Designing a minibinder against a Nocardioides type 1 glutamine amidotransferase

Target sequence: MAARVLVVQHQDSCPPALIGEWLTEAGLVLDVRRPDLGEDLPDDLEAHDALLVLGGAMDAVDEAGHPWLTTTVSLLRRAVAEEVPTWGVCLGHQLLARACGGVVDRNPRGRQVGVLPMGWTPAAAEDLLVGDLAAAATAARCLQWNQDIVVEVPSSAVVLARTAADEPQVVRFAPRAWGVQAHPEAGPSLV

Starting binder sequence: SKSKIFKKAIKYLKEVIKALKNDKIEEFDFDEFDIDDFEDDEDFDEDDEEIVDLAKRIAKFAKKNAKTDKKFVIFLLVINLMILPYMLKKNNQ

Predicted complex (target, then binder):
């Protein structure tokens, strides 16, 4: 039976993009939900093999303005507890951090837009997802489009990459859950 | 030029995913994508070598872990495809 990926898309301009194309080509089935348009999010992940939470313009802590963020954080908590493979991008990264007890706030260095360097931490070499990338790689670059960042990673999380200003960019929040602050799904052509 | 090597790495890793889907990862030719294939390319540099080496390391990870959780490995490979641009040391601004 084909693996099913629940995809939480928060807005029109942040679609699955290249990751959606590649997941589909790989034979995975995407269940893309638009809670911003009123679509229901499931109560659990029994029907899904992985969770992908995409980016968006919402403030990660503004549940009053965007009520589906509350449900999304609840799903992320469940995915973490049940070790369902999870990937969070930008807003999704921030919501995953919140789900795990971290803090998201305004970047004290202000808005970050553009291609910025980042470096792998020593812990990255041992990581299941990025270990081979980190072991082979020198400095990396990422496309940034953020004003908020994870200012306090959860105590159980492992920072795998950060900018020169020590801003977390890739974080493992749980054994099968990772987030990235940048938008890798957009690819270089969107810059 | 960096776009060219990146596209080839993507194509290579997509073939790895295809081999995983078809239970043929043991037969996969990991050397189909090799630095030697680019020895006549004037623009091929050390950063391009890192991309080739990285793609091959990701492919070997897939082989090593495919027997325990194929669905999870395929998911991780796709995420690694998304991360590959972070390895580009190109003069894109």
């Amino acid at each position: 039976m084909a693996a099913r990926v629940l995809v939480v898309q928060h807005q029109d301009s942040c679609p699955p993009a290249l990751i959606g194309e590649w997941l589909t080509e790989a034979g995975l089935v995407l269940d893309v939900r638009r809670p911003d348009l009123g679509e229901d999010l499931p109560d659990d992940l029994e029907a899904h093999d992985a969770l992908l939470v995409l980016g968006g313009a919402m403030d990660a802590v503004d549940e009053a303005g965007h009520p589906w963020l509350t449900t999304t954080v609840s799903l992320l908590r469940r995915a973490v507890a049940e070790e369902v493979p999870t990937w969070g991008v930008c807003l999704g990264h921030q919501l995953l951090a919140r789900a795990c007890g971290g803090v998201v706030d305004r970047n004290p260095r202000g808005r970050q837009v553009g291609v910025l360097p980042m470096g792998w931490t020593p812990a990255a070499a041992e990581d299941l997802l990025v270990g081979d990338l980190a072991a082979a790689a020198t400095a990396a670059r990422c496309l940034q489009w953020n004003q908020d960042i994870v200012v306090e990673v959860p105590s159980s999380a492992v920072v795998l990459a950060r900018t020169a200003a020590d801003e977390p960019q890739v974080v493992r929040f749980a054994p099968r859950a990772w987030g990235v602050q940048a938008h890798p799904e957009a690819g270089p052509s969107l810059v | 030029s960096k776009s060219k090597i990146f596209k080839k790495a993507i194509k290579y890793l997509k073939e790895v995913i295809k081999a995983l889907k078809n239970d043929k990862i043991e037969e996969f030719d990991f050397d189909e994508f090799d630095i030697d294939d680019f020895e006549d390319d004037e623009d091929f540099d050390e950063d391009d070598e890192e991309i080739v080496d990285l793609a091959k390391r990701i492919a070997k990870f897939a082989k090593k872990n495919a027997k325990t959780d194929k669905k999870f490995v395929i998911f991780l490979l796709v995420i690694n495809l998304m991360i590959l641009p972070y390895m580009l040391k190109k003069n894109n601004q």

All structures and effects on binding described here are computed predictions, and none has been measured.

Mutant 1. After I17->L in helix 1 and P85->R and Y86->Q in helix 4, the binder is predicted to bind more tightly. L17 keeps the contact with target A26. The proline only grazed target P188, whereas the long arginine reaches target L18 and W22; removing a proline may also steady the helix. Q86 has no steady partner here, giving up the tyrosine's contacts with target R141, C142 and P184. No single mutation can be credited, and all three enter the baseline, the best design so far.

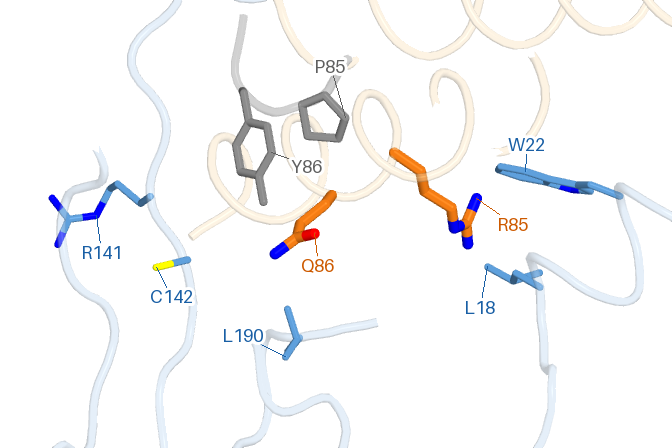
Y86->Q and P85->R near target L18, W22, R141 and C142, with the old binder laid onto the new pose (old side chains gray, new ones orange, target residues blue). Here and below, any dashes link polar atoms that lie close in one sampled model; the text goes by what most predictions agree on, which may be fewer bonds.

Mutant 2. The predicted effect of F61->L in helix 3 and L84->A in helix 4 is strongly detrimental. L61 still meets target L128, but A84 hardly reaches target L133. Helix 1 contacts also shift, with binder K14 losing target W22 and binder K21 its packing against target A26 and G27. Both mutations shrink a hydrophobic side chain, so either may loosen the fit. Neither is kept.

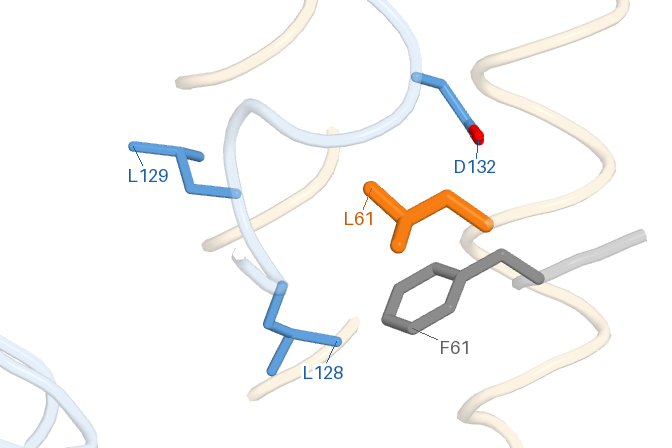
F61->L beside target L128, L129 and D132.

Mutant 3. Modelling L54->E and R57->D in helix 3 with L76->I in helix 4 suggests much poorer binding. The binder can no longer be placed reliably. In the baseline, its L54 lies against target D132 and L133, its R57 forms a salt bridge with that aspartate, and its L76 touches target L128, L129 and W178. Two new carboxylates near D132 plausibly repel it, though the isoleucine may contribute too. The baseline stands.

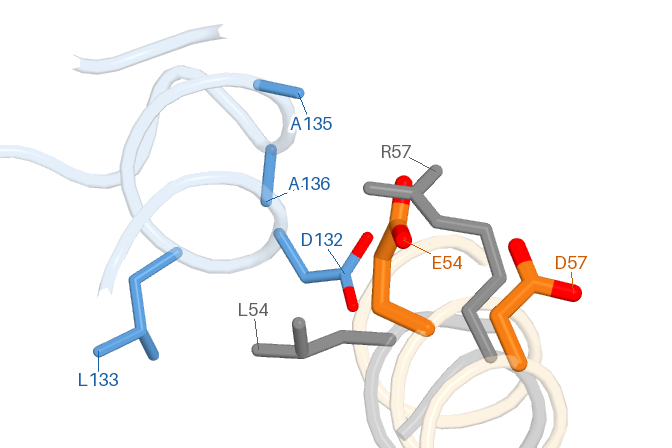
L54->E and R57->D near target D132 and L133, with the mutant laid onto the baseline pose.

Mutant 4. According to the model, L54->N alone likely diminishes binding severely. Again no dependable complex emerges. Asparagine is uncharged and close to leucine in size, so repulsion is not needed to upset this helix 3 position. Both replacements tried here are polar, which suggests that target L133 needs a nonpolar neighbour. Leucine stays.

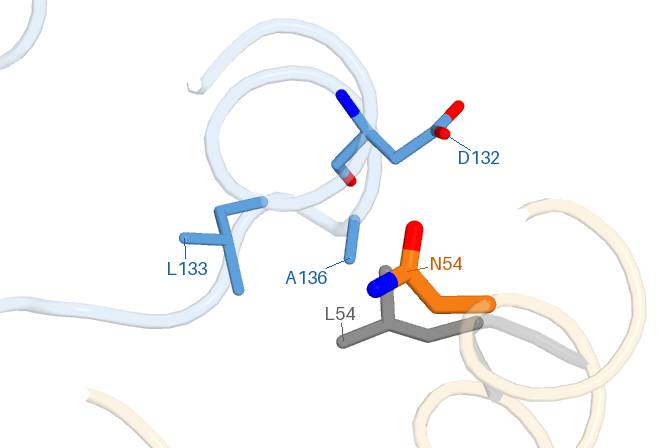
L54->N near target D132, L133 and A136, with the mutant laid onto the baseline pose.

Mutant 5. Judged against the baseline, I79->T and R85->M in helix 4, with K90->S in the following loop, confer greatly diminished predicted binding. The binder's position becomes uncertain. Previously its I79 rested against target W87 and L129, its R85 against target L18 and W22, and its K90 against target R141. Threonine brings a hydroxyl to a hydrophobic site, and the other mutations remove long basic side chains. Their effects cannot be separated, and all are dropped.

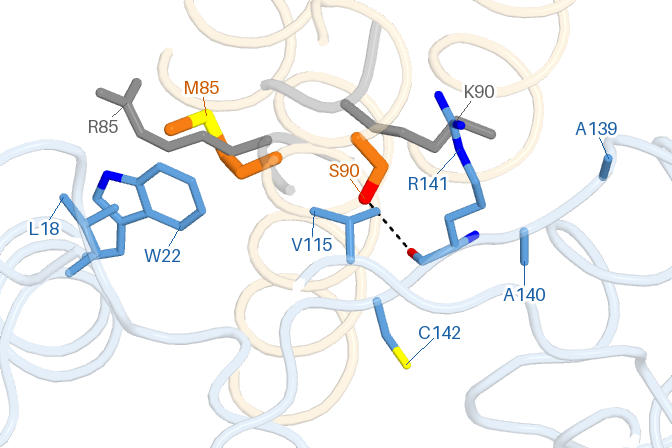
K90->S and R85->M near target L18, W22 and R141.

Mutant 6. Applied to the baseline, F72->Y in helix 4 is predicted to disfavor binding strongly. The tyrosine touches the same target residues as the phenylalanine, P85, L128, R176 and W178, so the contacts do not explain the loss. One possibility is that the added hydroxyl sits poorly in this largely nonpolar site. Phenylalanine is retained.

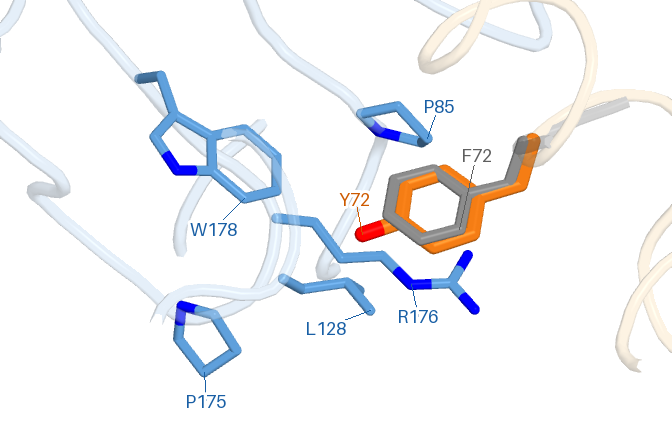
F72->Y among target P85, L128, R176 and W178.

Mutant 7. After N80->L in helix 4 and K90->P in the end loop, the binder is expected to bind more tightly. Leucine trades the asparagine's hydrogen bond to the backbone of target L129 for hydrophobic contact with target L129 and L133. P90 gives up target R141 and only brushes V115. Meanwhile binder R85 leaves target W22 and hydrogen-bonds to the backbone of target P184 and A186. Better nonpolar coverage and a repositioned arginine could both help. The pair joins the baseline.

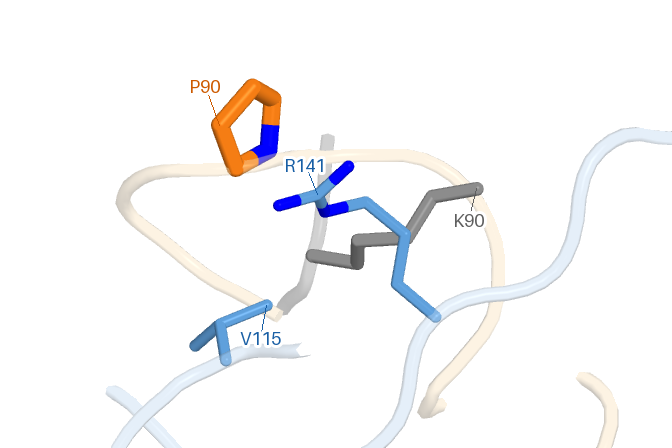
K90->P near target V115 and R141, with the old binder laid onto the new pose.

Mutant 8. The computed effect of F72->Q and L88->Y, both in helix 4, is detrimental. Q72 keeps target P85 but loses L128, R176 and W178, and the salt bridge from binder D69 to target R176 disappears. Y88 leaves target T138 and scarcely meets R141. As with tyrosine, a more polar residue seems a poor substitute at 72, although the mutation at 88 may share the cost. Both are discarded.

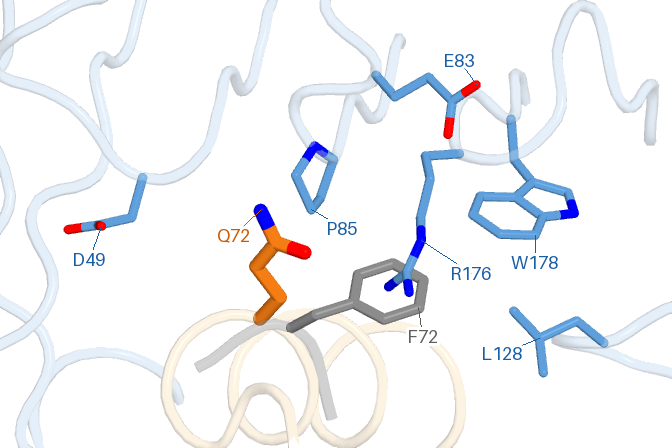
F72->Q near target P85, L128, R176 and W178.

Mutant 9. Modelling K14->E in helix 1 suggests much poorer binding. Lysine lays its hydrocarbon stem against target W22 and pairs its charge with target E25. Glutamate holds neither contact, probably because it is shorter and is repelled by E25. In helix 4, binder L81 also loses target W22, and binder M82 loses target L18 and P184. Lysine remains.

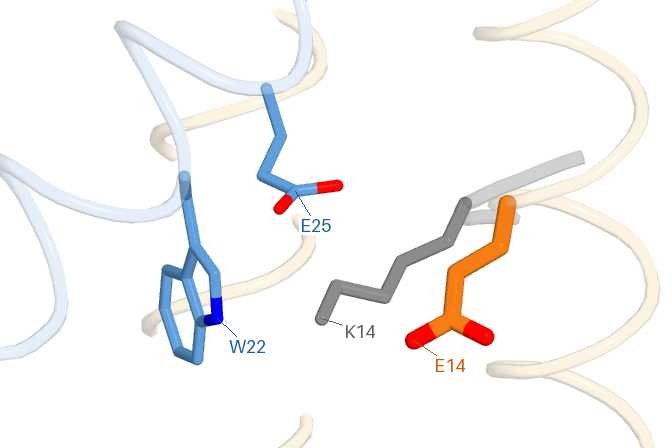
K14->E beside target W22 and E25.

Mutant 10. According to the model, I79->T, M82->I and I83->R, all in helix 4, likely diminish binding severely. No reliable arrangement of the two proteins is found. In the baseline, binder I79 covers target W87 and L129, while binder M82 spreads across target L18, I19, W22, W87, P184 and E185. Binder I83 lightly touches target W120, L129, V130 and L133. A hydroxyl, a stiffer branched side chain and a charge could each disturb this hydrophobic centre. None is adopted.

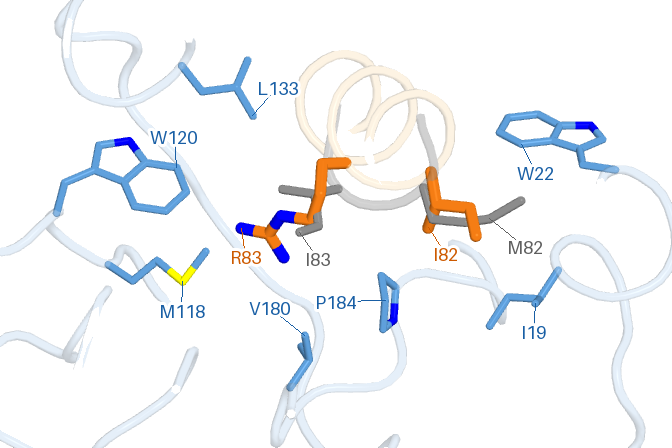
M82->I and I83->R near target I19, W22, W120, L133 and P184.

Mutant 11. Judged against the baseline, I79->G in helix 4 confers diminished predicted binding. Glycine makes only faint contact with target W87 and L129, presumably leaving a gap and weakening the helix. Binder I83 now reaches target W87, perhaps compensating in part. The complex survives removal of this side chain, so lost isoleucine contacts alone seem insufficient to explain mutants 5 and 10. Isoleucine is kept.

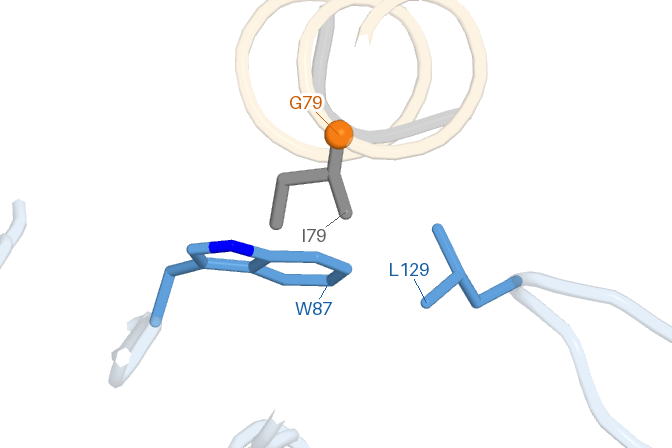
I79->G beside target W87 and L129.

Mutant 12. Applied to the baseline, F61->Y in helix 3 with I79->R and L81->A in helix 4 is predicted to disfavor binding strongly. The model cannot settle on a placement. The original side chains meet target L128, the W87 and L129 pair, and W22, respectively. A bulky charge at 79 may be harder to accommodate than the gap left by glycine, but the added hydroxyl at 61 and the truncation at 81 could also matter. The baseline is unchanged.

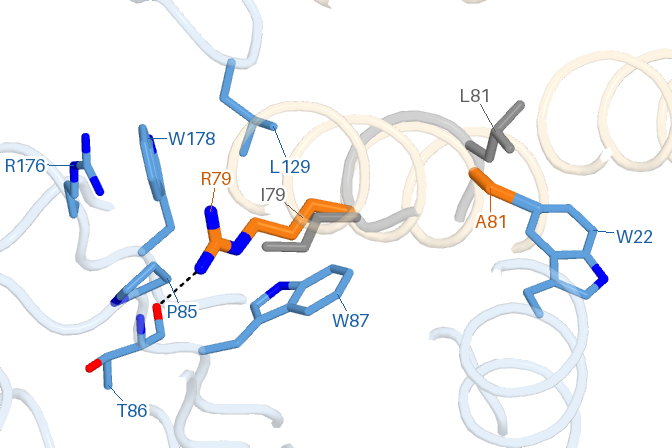
I79->R and L81->A near target W22, W87 and L129.

Mutant 13. After K14->Y in helix 1 and M87->W in helix 4, the binder is predicted to bind more loosely. Y14 still lies against target W22, but a hydrogen bond replaces the salt bridge to target E25. The new tryptophan keeps target L133 and A140, loses T138, and reaches M118, W120 and A161. A wider footprint need not be a better fit: its bulk may be awkward, or the lost charge at 14 may outweigh it. Neither mutation is carried forward.

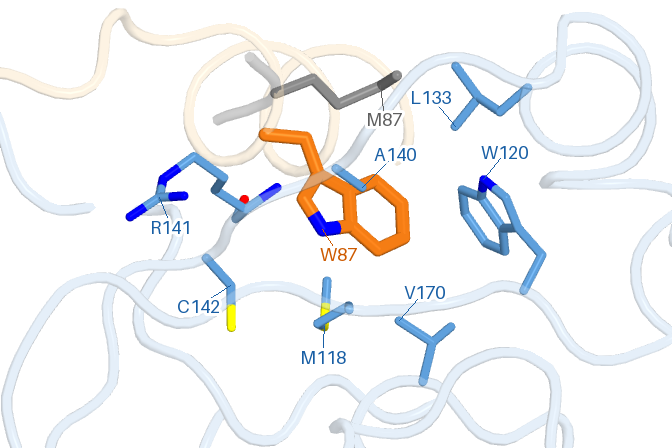
M87->W among target M118, W120, L133 and A140.

Mutant 14. The predicted effect of K71->R in helix 4 is detrimental. Arginine preserves the contact with target A3 and the salt bridge to target D49, and adds a hydrogen bond to the backbone of target M1. It does lose the lysine's close packing against D49, but the contacts offer no clear explanation. Lysine stays.

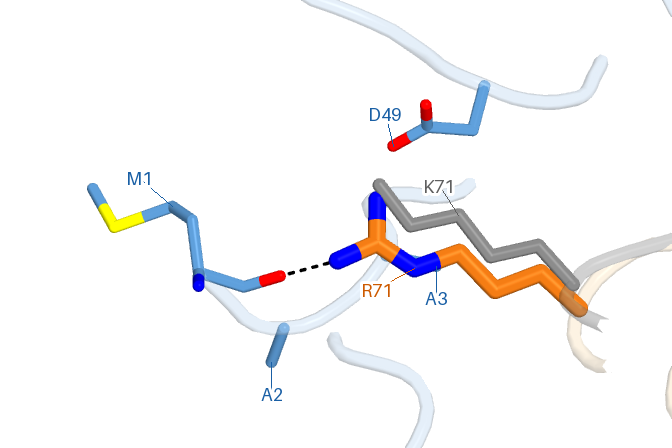
K71->R near target M1, A3 and D49.

Mutant 15. Modelling I58->T in helix 3 with F75->Q and R85->K in helix 4 suggests much poorer binding. The mutant has no trustworthy docked position. Binder I58 only skims target D132 in the baseline, but binder F75 nestles among target L23, A50, P85, T86 and W87, a site that glutamine probably fills badly. Lysine may also fail to reproduce the arginine's hydrogen bonds to the backbone of target P184 and A186. The causes are not isolated, and all three mutations are dropped.

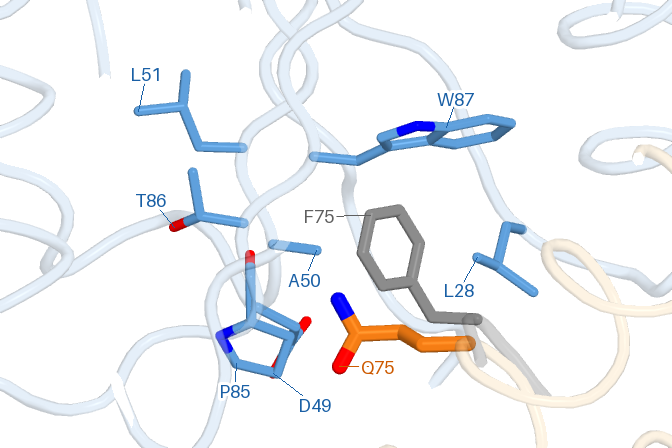
F75->Q near target A50, P85, T86 and W87, with the mutant laid onto the baseline pose.

Mutant 16. According to the model, K89->L in the end loop likely enhances binding. Lysine had only glancing contact with target R141, a like charge. Leucine settles against target V115 and L143, and the backbones of binder L89 and M87 now hydrogen-bond to R141. Binder R85 also gains a hydrogen bond to the backbone of target G187. A hydrophobic anchor seems to hold the loop against this target strand, and L89 enters the baseline.

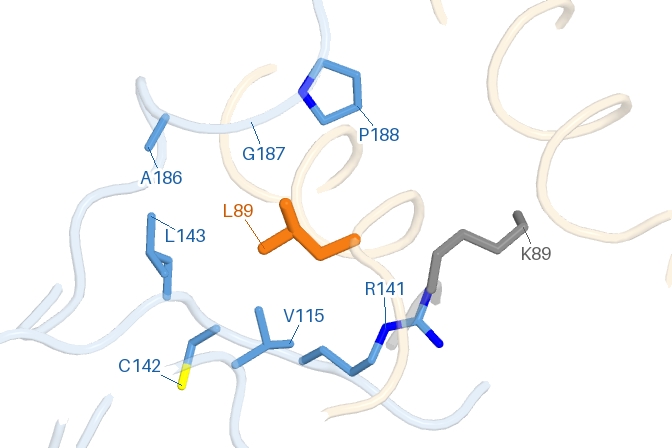
K89->L near target V115, R141 and L143.

Mutant 17. Judged against the baseline, S1->G confers essentially no change in predicted binding. Neither residue makes lasting contact with the target from the binder's N-terminal loop, so there is probably little to gain or lose. Serine is retained.

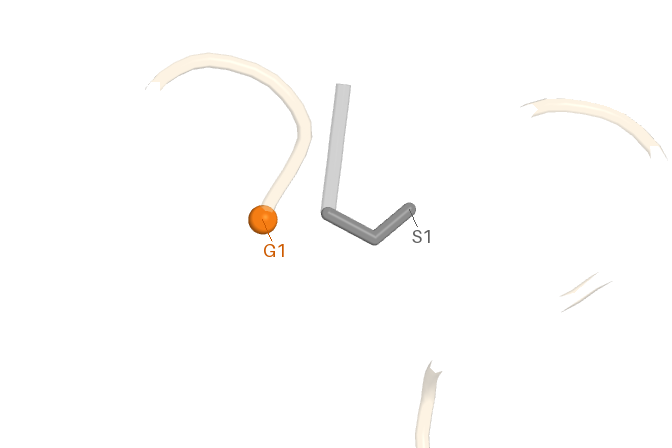
S1->G, with no target residue close enough to be drawn.

Mutant 18. Applied to the baseline, Q86->L in helix 4 is predicted to disfavor binding. In this baseline the glutamine touches target C142 and P184 and hydrogen-bonds to the backbone of target L143. A leucine side chain cannot make that bond and meets target A182 instead. The backbone bonds from binder M87 and L89 to target R141 also vanish, suggesting that glutamine helps align the whole segment. Q86 is kept.

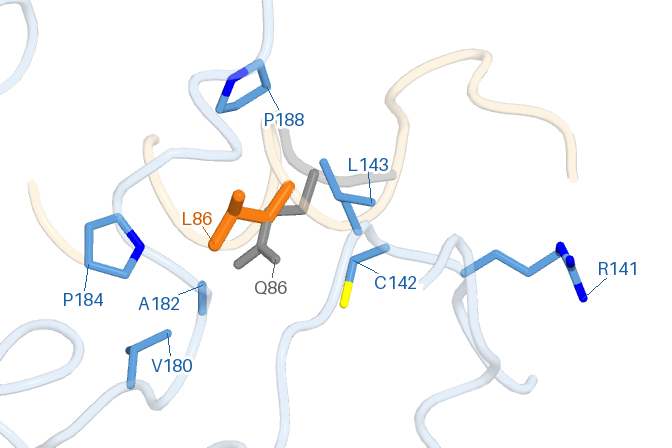
Q86->L near target R141, C142, L143, A182 and P184.

The best design overall is mutant 16, carrying I17->L, N80->L, P85->R, Y86->Q, K89->L and K90->P. It is predicted to bind far better than the starting binder, with a confidently modelled interface.

Final binder sequence: SKSKIFKKAIKYLKEVLKALKNDKIEEFDFDEFDIDDFEDDEDFDEDDEEIVDLAKRIAKFAKKNAKTDKKFVIFLLVILLMILRQMLLPNNQ

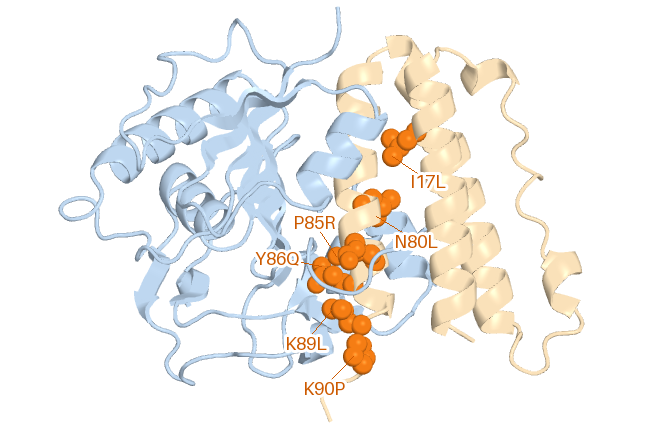
The whole final complex, with the target pale blue, the binder pale orange and side chains that differ from the start as orange spheres.

For this target, the predictions favor a hydrophobic face on binder helix 4. Its F72 fits against target L128 and W178, its F75, I79 and M82 gather around target W87, and its L80 and L84 cover target L133. Helix 3 supports them with nonpolar L54 and F61. Several of these residues were changed only in combination, so the firmest evidence is for leucine at 54, phenylalanine at 72 and isoleucine at 79.

Around that core, the predictions favor basic binder residues facing target acids: K14 with E25, R57 with D132 and K71 with D49. Near the binder's C-terminus, they favor R85 bonding to the target backbone from P184 to P188, Q86 bonding to the backbone of target L143, and a hydrophobic L89 against target V115 and L143.

The changes to avoid, on these predictions, are shrinking the core side chains or making them polar, placing acids opposite target E25 or D132, and trading the hydrogen-bonding Q86 for leucine. Even conservative swaps such as F72->Y and K71->R are disfavored.